# Side-chain swaps in a minibinder designed against a histidine triad protein

The starting design is a 75-residue minibinder that lays its second and third helices against a histidine triad (Hit) protein from Negativicutes. All structures and outcomes here are computed predictions, not measurements.

Target: MCLTCKIISTEINPPGGIIYQDRRVILHHCLDINIPGYLILSPLRHTTQYQDLTGVELAVIHTTLQQAAAILQQLPGVEKIYICSLGEETTHFHFHVFPRYRWMLNEPDEAIRTDGKIDGAKLFSFMRVKHKISPAGMLSSTIFAAAEDLRNQICISDGGAE

Starting design: MDFDREIEELLRIIRRRGSRSDLNRFLDKVYRQLVKKHGGSGNPKLREEFSEVYDEVFRRLESRGLLDVVRQARQ

The two are predicted to dock like this:
């Protein structure tokens, strides 16, 4: 059973729990990267490629992405939202929803830059490695607060609940 | 500490074969209880109290040598 399927079945509990779930999608905080608001959005159905998503799955996924990005943008210090799908480590299709904080620009390591300018792909990759918790590491308590704030603001289940 | 008994029960679970998932489930439950206590998520006292519980859980895990158990079970 893949990691996403274990989260759906509640065998694995992400920090802050499941933020949103319906028959189509699940949204939760990433498991072990200490960046508050770094979310994973997946279809419930175990499929591996974006082009295999049904029209209904696509509609719910992108409504969820839009709302999550809007809420994350309101977190203190968040300047951009990176959205991507790579799938090299876990084959269950998912989007990364990554809040790029202002403080990340203070990183002196040139690994986040190309020709002296911030390179978003490099920054994303670098921060995931640097802020992955060690086996003994504590996750920020802000992660649990962010997850609950998102849970209270996400409104997707019928597309019209305002 | 308002959650003293609950924290001790969590530590017993972790000692037996707990995991980071058990820790996360506990902390999420505490946060939700504190939201109810403070009438919603907008009260700054909520986050202060949650941070106190969070720090205390890790202090007790460390003092009892249980941090390694939490790490191993994350896999």
């Amino acid at each position: 059973m893949c990691l996403t399927c274990k989260i759906i079945s509640t065998e694995i509990n992400p920090p802050g729990g499941i933020i949103y779930q319906d028959r189509r999608v699940i949204l939760h905080h990433c498991l072990d990267i200490n960046i508050p608001g770094y979310l994973i959005l997946s279809p419930l159905r175990h499929t591996t490629q974006y082009q295999d998503l049904t029209g209904v799955e696509l509609a719910v996924i992108h409504t969820t992405l839009q709302q999550a990005a809007a809420i994350l943008q309101q977190l203190p210090g968040v300047e951009k939202i990176y959205i991507c799908s790579l799938g090299e480590e876990t084959t269950h299709f998912h989007f990364h929803v990554f809040p790029r904080y202002r403080w990340m620009l203070n990183e002196p390591d040139e690994a986040i830059r190309t020709d002296g300018k911030i390179d978003g792909a490099k920054l994303f990759s670098f921060m995931r490695v640097k802020h992955k918790i060690s086996p003994a590491g504590m996750l920020s308590s802000t992660i649990f607060a962010a997850a609950e704030d998102l849970r209270n603001q996400i409104c997707i289940s019928d597309g019209g609940a305002e | 500490m308002d959650f003293d008994r609950e924290i001790e029960e969590l530590l017993r679970i972790i000692r037996r074969r707990g995991s980071r998932s058990d820790l996360n489930r506990f902390l999420d439950k505490v946060y939700r209880q504190l939201v109810k206590k403070h009438g919603g998520s907008g009260n700054p006292k909520l986050r202060e109290e949650f941070s106190e519980v969070y720090d205390e859980v890790f202090r007790r895990l460390e003092s009892r040598g249980l941090l390694d158990v939490v790490r191993q079970a994350r896999q």

On binder helix 2, Ser21, Asn24, Arg25 and Asp28 follow the target's Ile12–Gly16 loop, while Leu27 and Tyr31 meet the target helix bearing Phe144. On binder helix 3, Phe50, Tyr54 and Phe58 cover that helix and the loop preceding it. Each mutant derives from the template, the best design so far.

## 1. Phe50→Thr

Carrying Phe50→Thr, the binder is predicted to bind less readily, and the template stays. Phe50 rests against the target's Ser141 and Phe144, whereas the mutant cannot be placed reliably. Threonine is probably too small and polar to replace the ring.

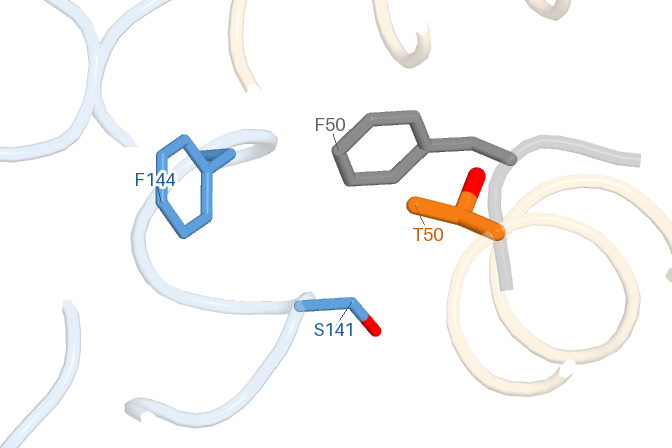
Phe50→Thr, with the old side chain gray, the new one orange, and target Ser141 and Phe144 blue. Dashes in these pictures mark polar contacts in a single prediction; the text counts only contacts that most of the models share.

## 2. Arg20→Trp + Asn24→Gly + Arg47→Tyr

With Arg20→Trp + Asn24→Gly + Arg47→Tyr, predicted binding weakens sharply. In the template, Arg20 and Asn24 hydrogen-bond to the target backbone at Gly137 and Asn13 respectively, and Arg47 forms a salt bridge with target Asp149. Glycine may also destabilize helix 2, but the mutant has no dependable pose and no swap can be singled out.

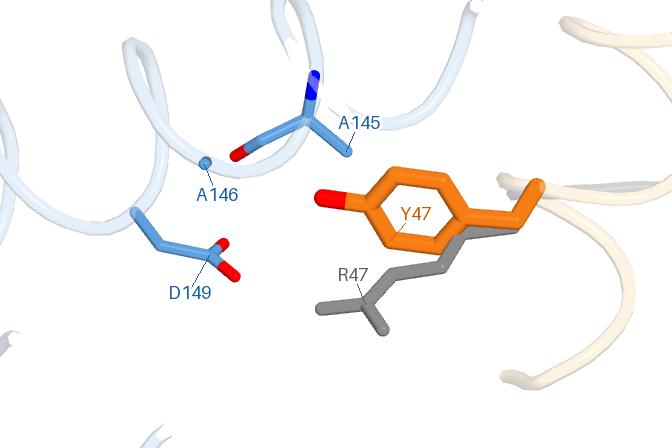
Arg47→Tyr, overlaid on the template's pose, near target Ala145, Ala146 and Asp149.

## 3. Asn24→Lys + Arg25→Tyr

For Asn24→Lys + Arg25→Tyr, the prediction is that binding is far down. Both original residues touch target Asn13, and Asn24 also fits against the target's Pro14 and Pro15. No convincing complex emerges, perhaps because this loop needs a compact hydrogen-bonding partner.

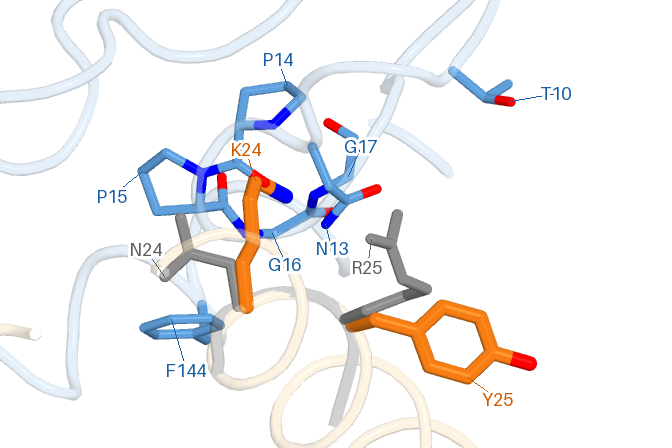
Asn24→Lys + Arg25→Tyr, overlaid on the template's pose, beside target Asn13 to Gly17.

## 4. Arg20→Gln + Phe58→Pro

Following Arg20→Gln + Phe58→Pro, the binder is expected to bind about as strongly as before, so the template stands. Gln20 gives up the bond to target Gly137, while Pro58 still touches target Met138. The salt bridge from binder Arg32 to target Glu148 also disappears, suggesting that neither lost interaction is essential.

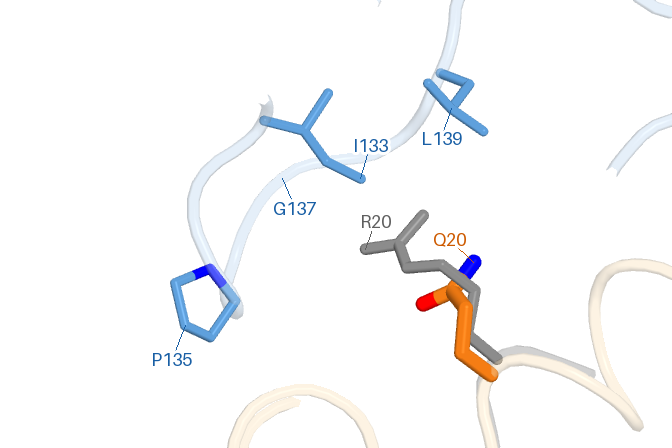
Arg20→Gln near target Ile133, Pro135, Gly137 and Leu139.

## 5. Leu27→Met + Ala73→Tyr + Gln75→Asn

The Leu27→Met + Ala73→Tyr + Gln75→Asn mutant's predicted affinity increases, and it becomes the template. Met27 keeps leucine's contact with target Phe144, and position 75 remains unengaged. Tyr73, unlike alanine, reaches the target's Ile12 and Leu31 and hydrogen-bonds to the latter's backbone. This foothold for the binder's tail is a plausible contributor, although the swaps are not tested separately.

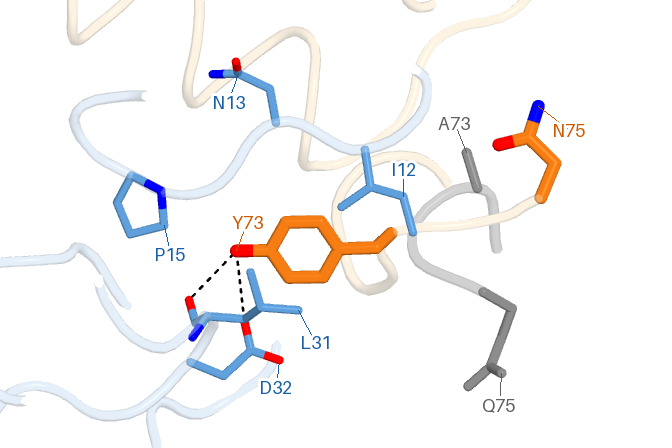
Ala73→Tyr + Gln75→Asn near target Ile12, Leu31 and Asp32, with the old binder overlaid on the new pose.

## 6. Ser21→Gln + Met27→Asp + Phe50→Trp

In terms of modelled binding, Ser21→Gln + Met27→Asp + Phe50→Trp is a large step backward. In the template, Ser21 bonds to the backbone of target Asn13, and Met27 and Phe50 both lean on target Phe144. The mutant's placement is uncertain. A charge beside that ring could be costly, as could the added bulk at the other positions.

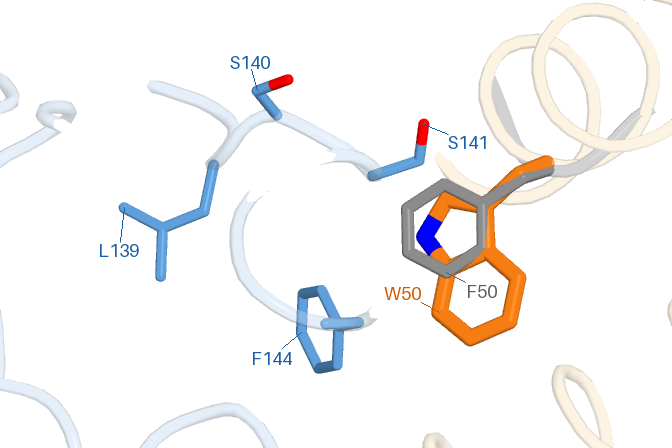
Phe50→Trp, overlaid on the template's pose, near target Ser141 and Phe144.

## 7. Asp28→Asn

Given Asp28→Asn, the binder is predicted to bind more readily, and the swap is kept. Aspartate merely lies against the target's Gly16 and Phe144, whereas asparagine hydrogen-bonds to the target backbone at Pro14, Gly16 and Gly17. The likely reason is that an amide, though similar in size to a carboxylate, can donate hydrogen bonds to exposed carbonyls.

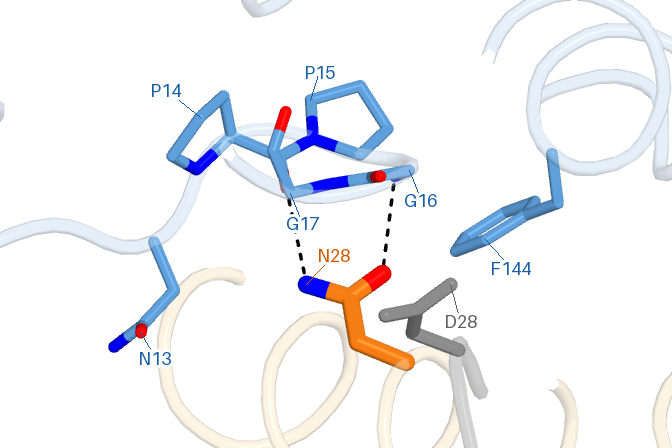
Asp28→Asn beside target Pro14, Gly16, Gly17 and Phe144.

## 8. Met27→Ser + Ser41→His

With Met27→Ser + Ser41→His, computed binding weakens. Ser27 still touches target Phe144 but offers less nonpolar surface. His41 trades serine's hydrogen bond to target Asn152 for one to target Asp149, and binder Ser51 loses its bond to target Ser141. Thinner cover over the ring may outweigh the new contacts, though either swap could be responsible.

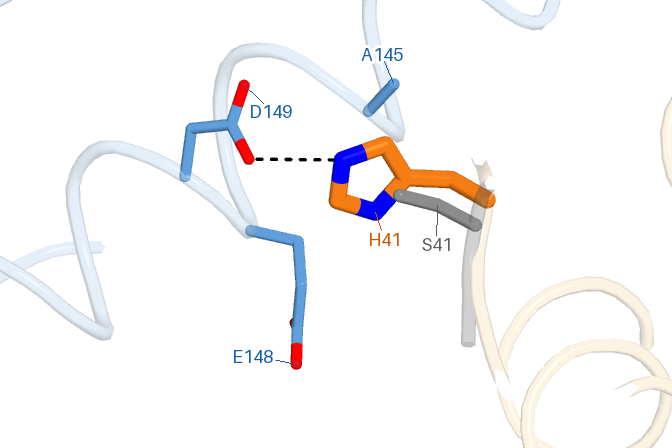
Ser41→His near target Ala145, Glu148 and Asp149, with the old binder overlaid on the new pose.

## 9. Asn24→Ile + Tyr31→Glu + Arg71→Tyr

For Asn24→Ile + Tyr31→Glu + Arg71→Tyr, predicted binding is steeply down. Ile24 loses the backbone bond to target Asn13. Glu31 puts a negative charge near target Glu148, where tyrosine had packed, and probably repels it. Tyr71 gains a backbone bond to target Gly137, but the binder shifts and its Tyr54 leaves the target's Ser141 and Phe144.

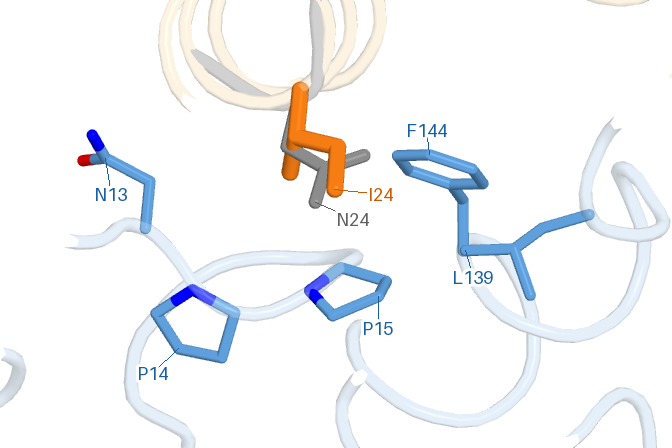
Asn24→Ile beside target Asn13, Pro14 and Pro15.

## 10. Ser21→Ala + Arg47→Asp

Following Ser21→Ala + Arg47→Asp, the binder is expected to bind far more weakly. Ala21 only grazes the target loop where serine bonded to Asn13. Asp47 reverses a charge and forfeits the salt bridge to target Asp149. Either loss of polar pairing could account for the decline.

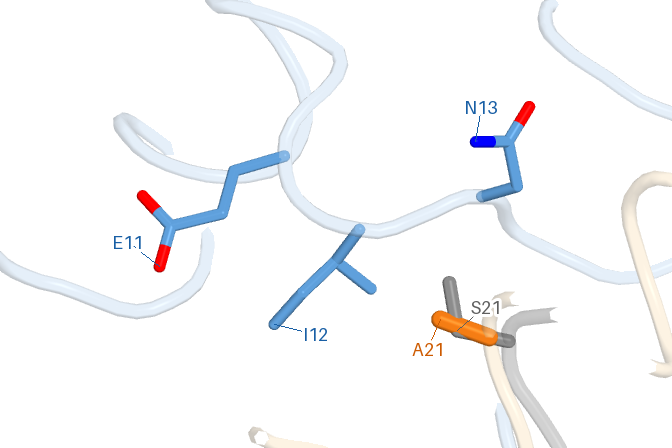
Ser21→Ala beside target Glu11, Ile12 and Asn13.

## 11. Arg20→Lys + Arg25→Asp + Phe58→Leu

The Arg20→Lys + Arg25→Asp + Phe58→Leu mutant's computed affinity is roughly maintained, and the template is unchanged. Lys20 drops the bond to target Gly137, Leu58 only brushes target Met138, and Asp25 still meets target Asn13. These positions appear tolerant. Binder Asn28 also loses its bond to target Gly17 without evident net cost.

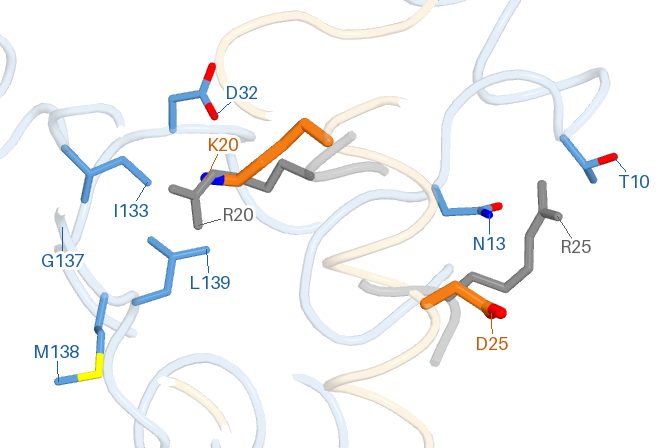
Arg20→Lys + Arg25→Asp near target Asn13, Asp32, Ile133 and Gly137.

## 12. Ser41→Asp

In terms of predicted binding, Ser41→Asp is neither a clear gain nor a loss, and it is not adopted. This loop residue exchanges its hydrogen bond to target Asn152 for contact with target Glu148, close to the like charge of target Asp149. Solvent exposure may soften the repulsion.

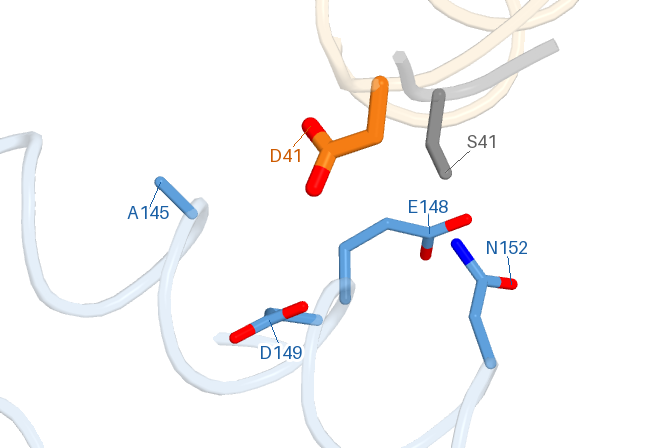
Ser41→Asp near target Glu148, Asp149 and Asn152.

## 13. Arg20→Ile + Arg71→Lys

Bearing Arg20→Ile + Arg71→Lys, the binder is predicted to bind less readily. Ile20 abandons arginine's contacts with the target's Ile133 and Gly137, while Lys71 turns a glancing contact with target Pro135 into a backbone hydrogen bond. Earlier mutants shed the Gly137 bond harmlessly, so its loss alone is a poor explanation. A branched, nonpolar residue may simply suit position 20 badly.

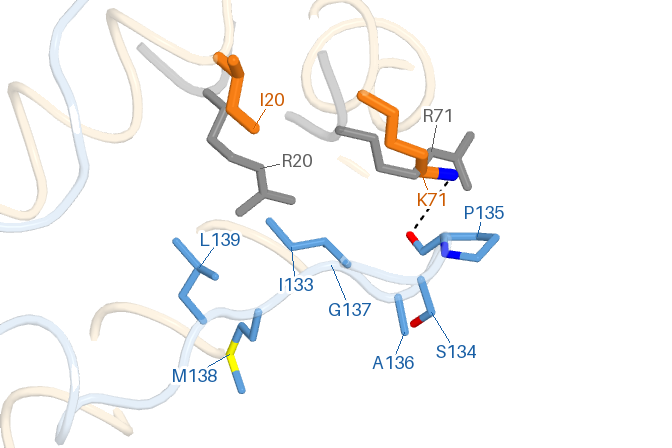
Arg20→Ile + Arg71→Lys along target Ile133 to Leu139.

## 14. Ser21→Tyr + Tyr31→Arg

With Ser21→Tyr + Tyr31→Arg, modelled binding weakens greatly, and no trustworthy pose remains. Tyrosine may be too large for the spot where Ser21 bonds to target Asn13. Arginine might in principle pair with target Glu148, but it removes the ring covering that residue and the target's Phe144 and Ala145.

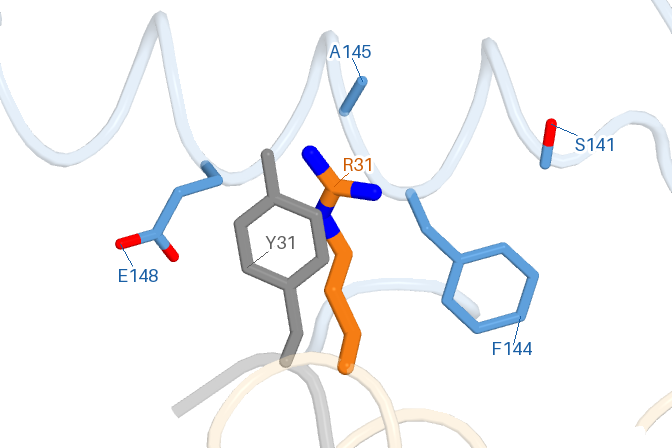
Tyr31→Arg near target Phe144, Ala145 and Glu148.

## 15. Arg20→Gln + Phe58→Lys + Arg71→Lys

For Arg20→Gln + Phe58→Lys + Arg71→Lys, predicted binding is essentially flat, and the swaps are left behind. Gln20 retains contact with target Ile133, Lys58 lies against target Met138, and Lys71 has no lasting partner. Binder Leu67 newly meets the target's Ala136 and Met138, possibly compensating for the missing ring.

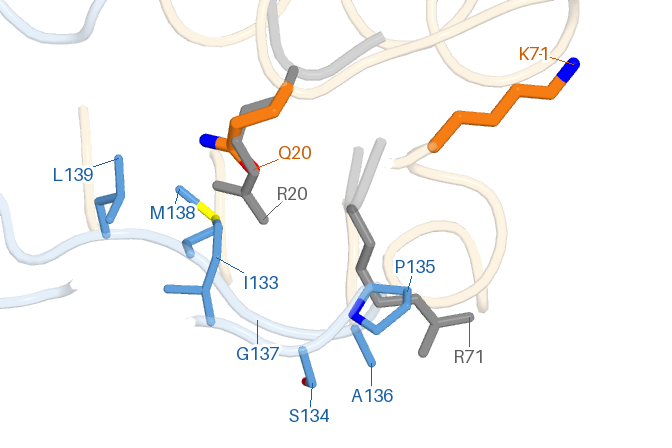
Arg20→Gln + Arg71→Lys along target Ile133 to Leu139.

## 16. Arg74→Ser

Following Arg74→Ser, the binder is expected to bind more strongly, and this mutant becomes the template. Neither residue makes steady contact with the target from this tail position, so the contacts do not explain the gain.

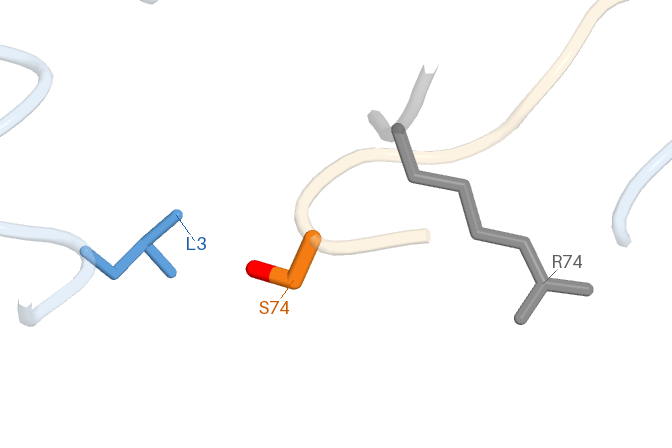
Arg74→Ser and target Leu3, with the old binder overlaid on the new pose.

## 17. Ser21→Ala

The Ser21→Ala mutant's predicted affinity decreases greatly. Serine hydrogen-bonds to the backbone and side chain of target Asn13, which alanine scarcely reaches. Since only a hydroxyl is removed, that group appears to anchor the binder to this loop. Its loss could also suffice to explain mutant 10.

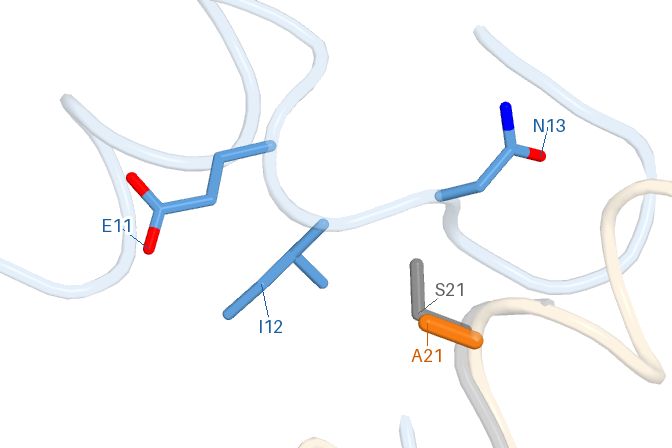
Ser21→Ala next to target Glu11, Ile12 and Asn13.

## 18. Asn24→Trp + Asn28→Leu + Gln72→Leu

In terms of computed binding, Asn24→Trp + Asn28→Leu + Gln72→Leu is a major step back from the template. The replaced residues all bond to target backbone: Asn24 at Asn13, Asn28 at Pro14, Gly16 and Gly17, and Gln72 at Pro135. The mutant finds no reliable position, plausibly because bulky hydrophobic groups cannot reproduce the asparagines' network.

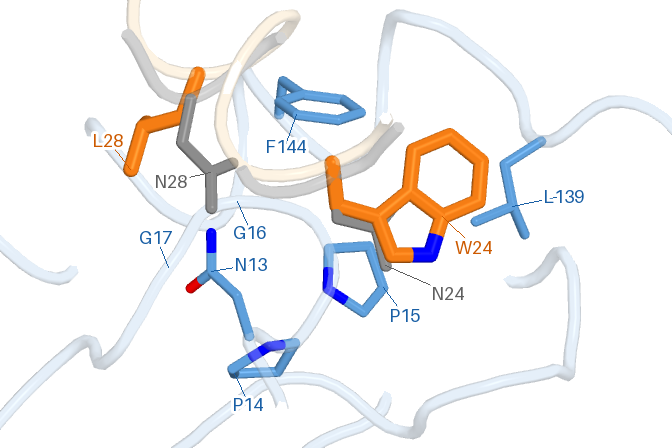
Asn24→Trp + Asn28→Leu beside target Asn13 to Gly17.

## 19. Ser51→Glu + Gln72→Ile

Carrying Ser51→Glu + Gln72→Ile, the binder is predicted to bind more readily, and both swaps are kept. The longer Glu51 hydrogen-bonds to target Ser141, which serine only skims in the template. Ile72 loses the backbone bond to target Pro135 but nestles against it and the target's Asp32, Ile133 and Ser134. Binder Arg47 also gains bonds to target Ser141 and Thr142. Either swap, or both, may supply the benefit.

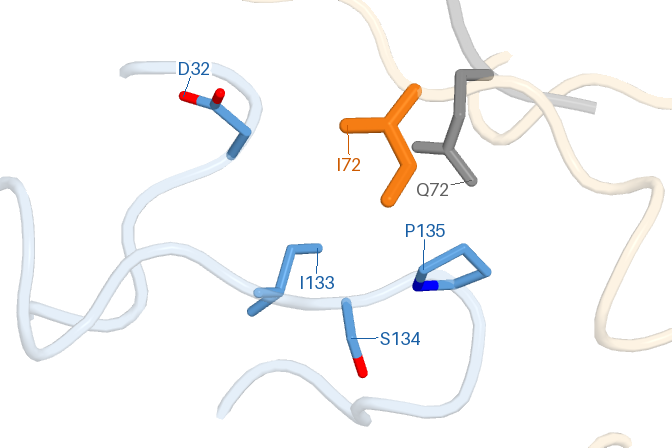
Gln72→Ile against target Asp32, Ile133, Ser134 and Pro135.

## The resulting design and the target's preferences

Mutant 19 is the best design overall, with a confidently modelled interface and far better predicted binding than the start. It carries Leu27→Met + Asp28→Asn + Ser51→Glu + Gln72→Ile + Ala73→Tyr + Arg74→Ser + Gln75→Asn.

Final design: MDFDREIEELLRIIRRRGSRSDLNRFMNKVYRQLVKKHGGSGNPKLREEFEEVYDEVFRRLESRGLLDVVRIYSN

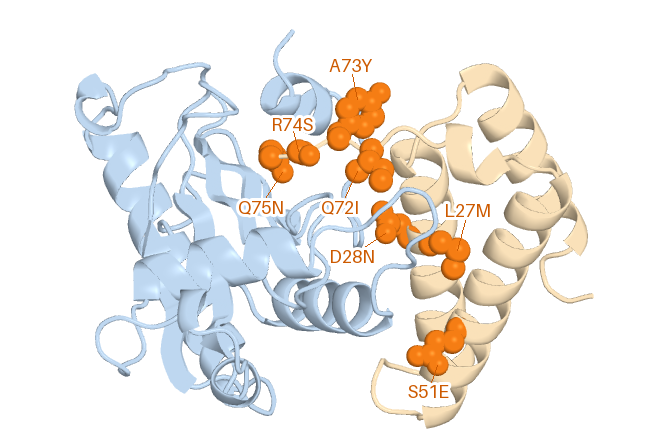
The final complex, with the target pale blue, the binder pale orange, and side chains that differ from the start as orange spheres.

Along the target's Asn13–Gly17 loop, the predictions favor compact, neutral hydrogen-bonding side chains: binder Ser21 and Asn28, each supported by a single swap, and Asn24, changed only in combinations. Around target Phe144, they favor substantial nonpolar or aromatic cover from binder Met27, Tyr31 and Phe50, with the untested Tyr54 alongside. Glutamate at binder position 51, isoleucine at 72 and tyrosine at 73 accompany predicted gains, and serine is favored over arginine at 74.

Binder positions 25, 41 and 58 allow some variation, and 20 accepts long polar residues. The changes to avoid, on these predictions, are removing the hydroxyl at 21 or shrinking Phe50 and, less certainly, crowding positions 21, 24 and 28 or placing charges at 27 and 31.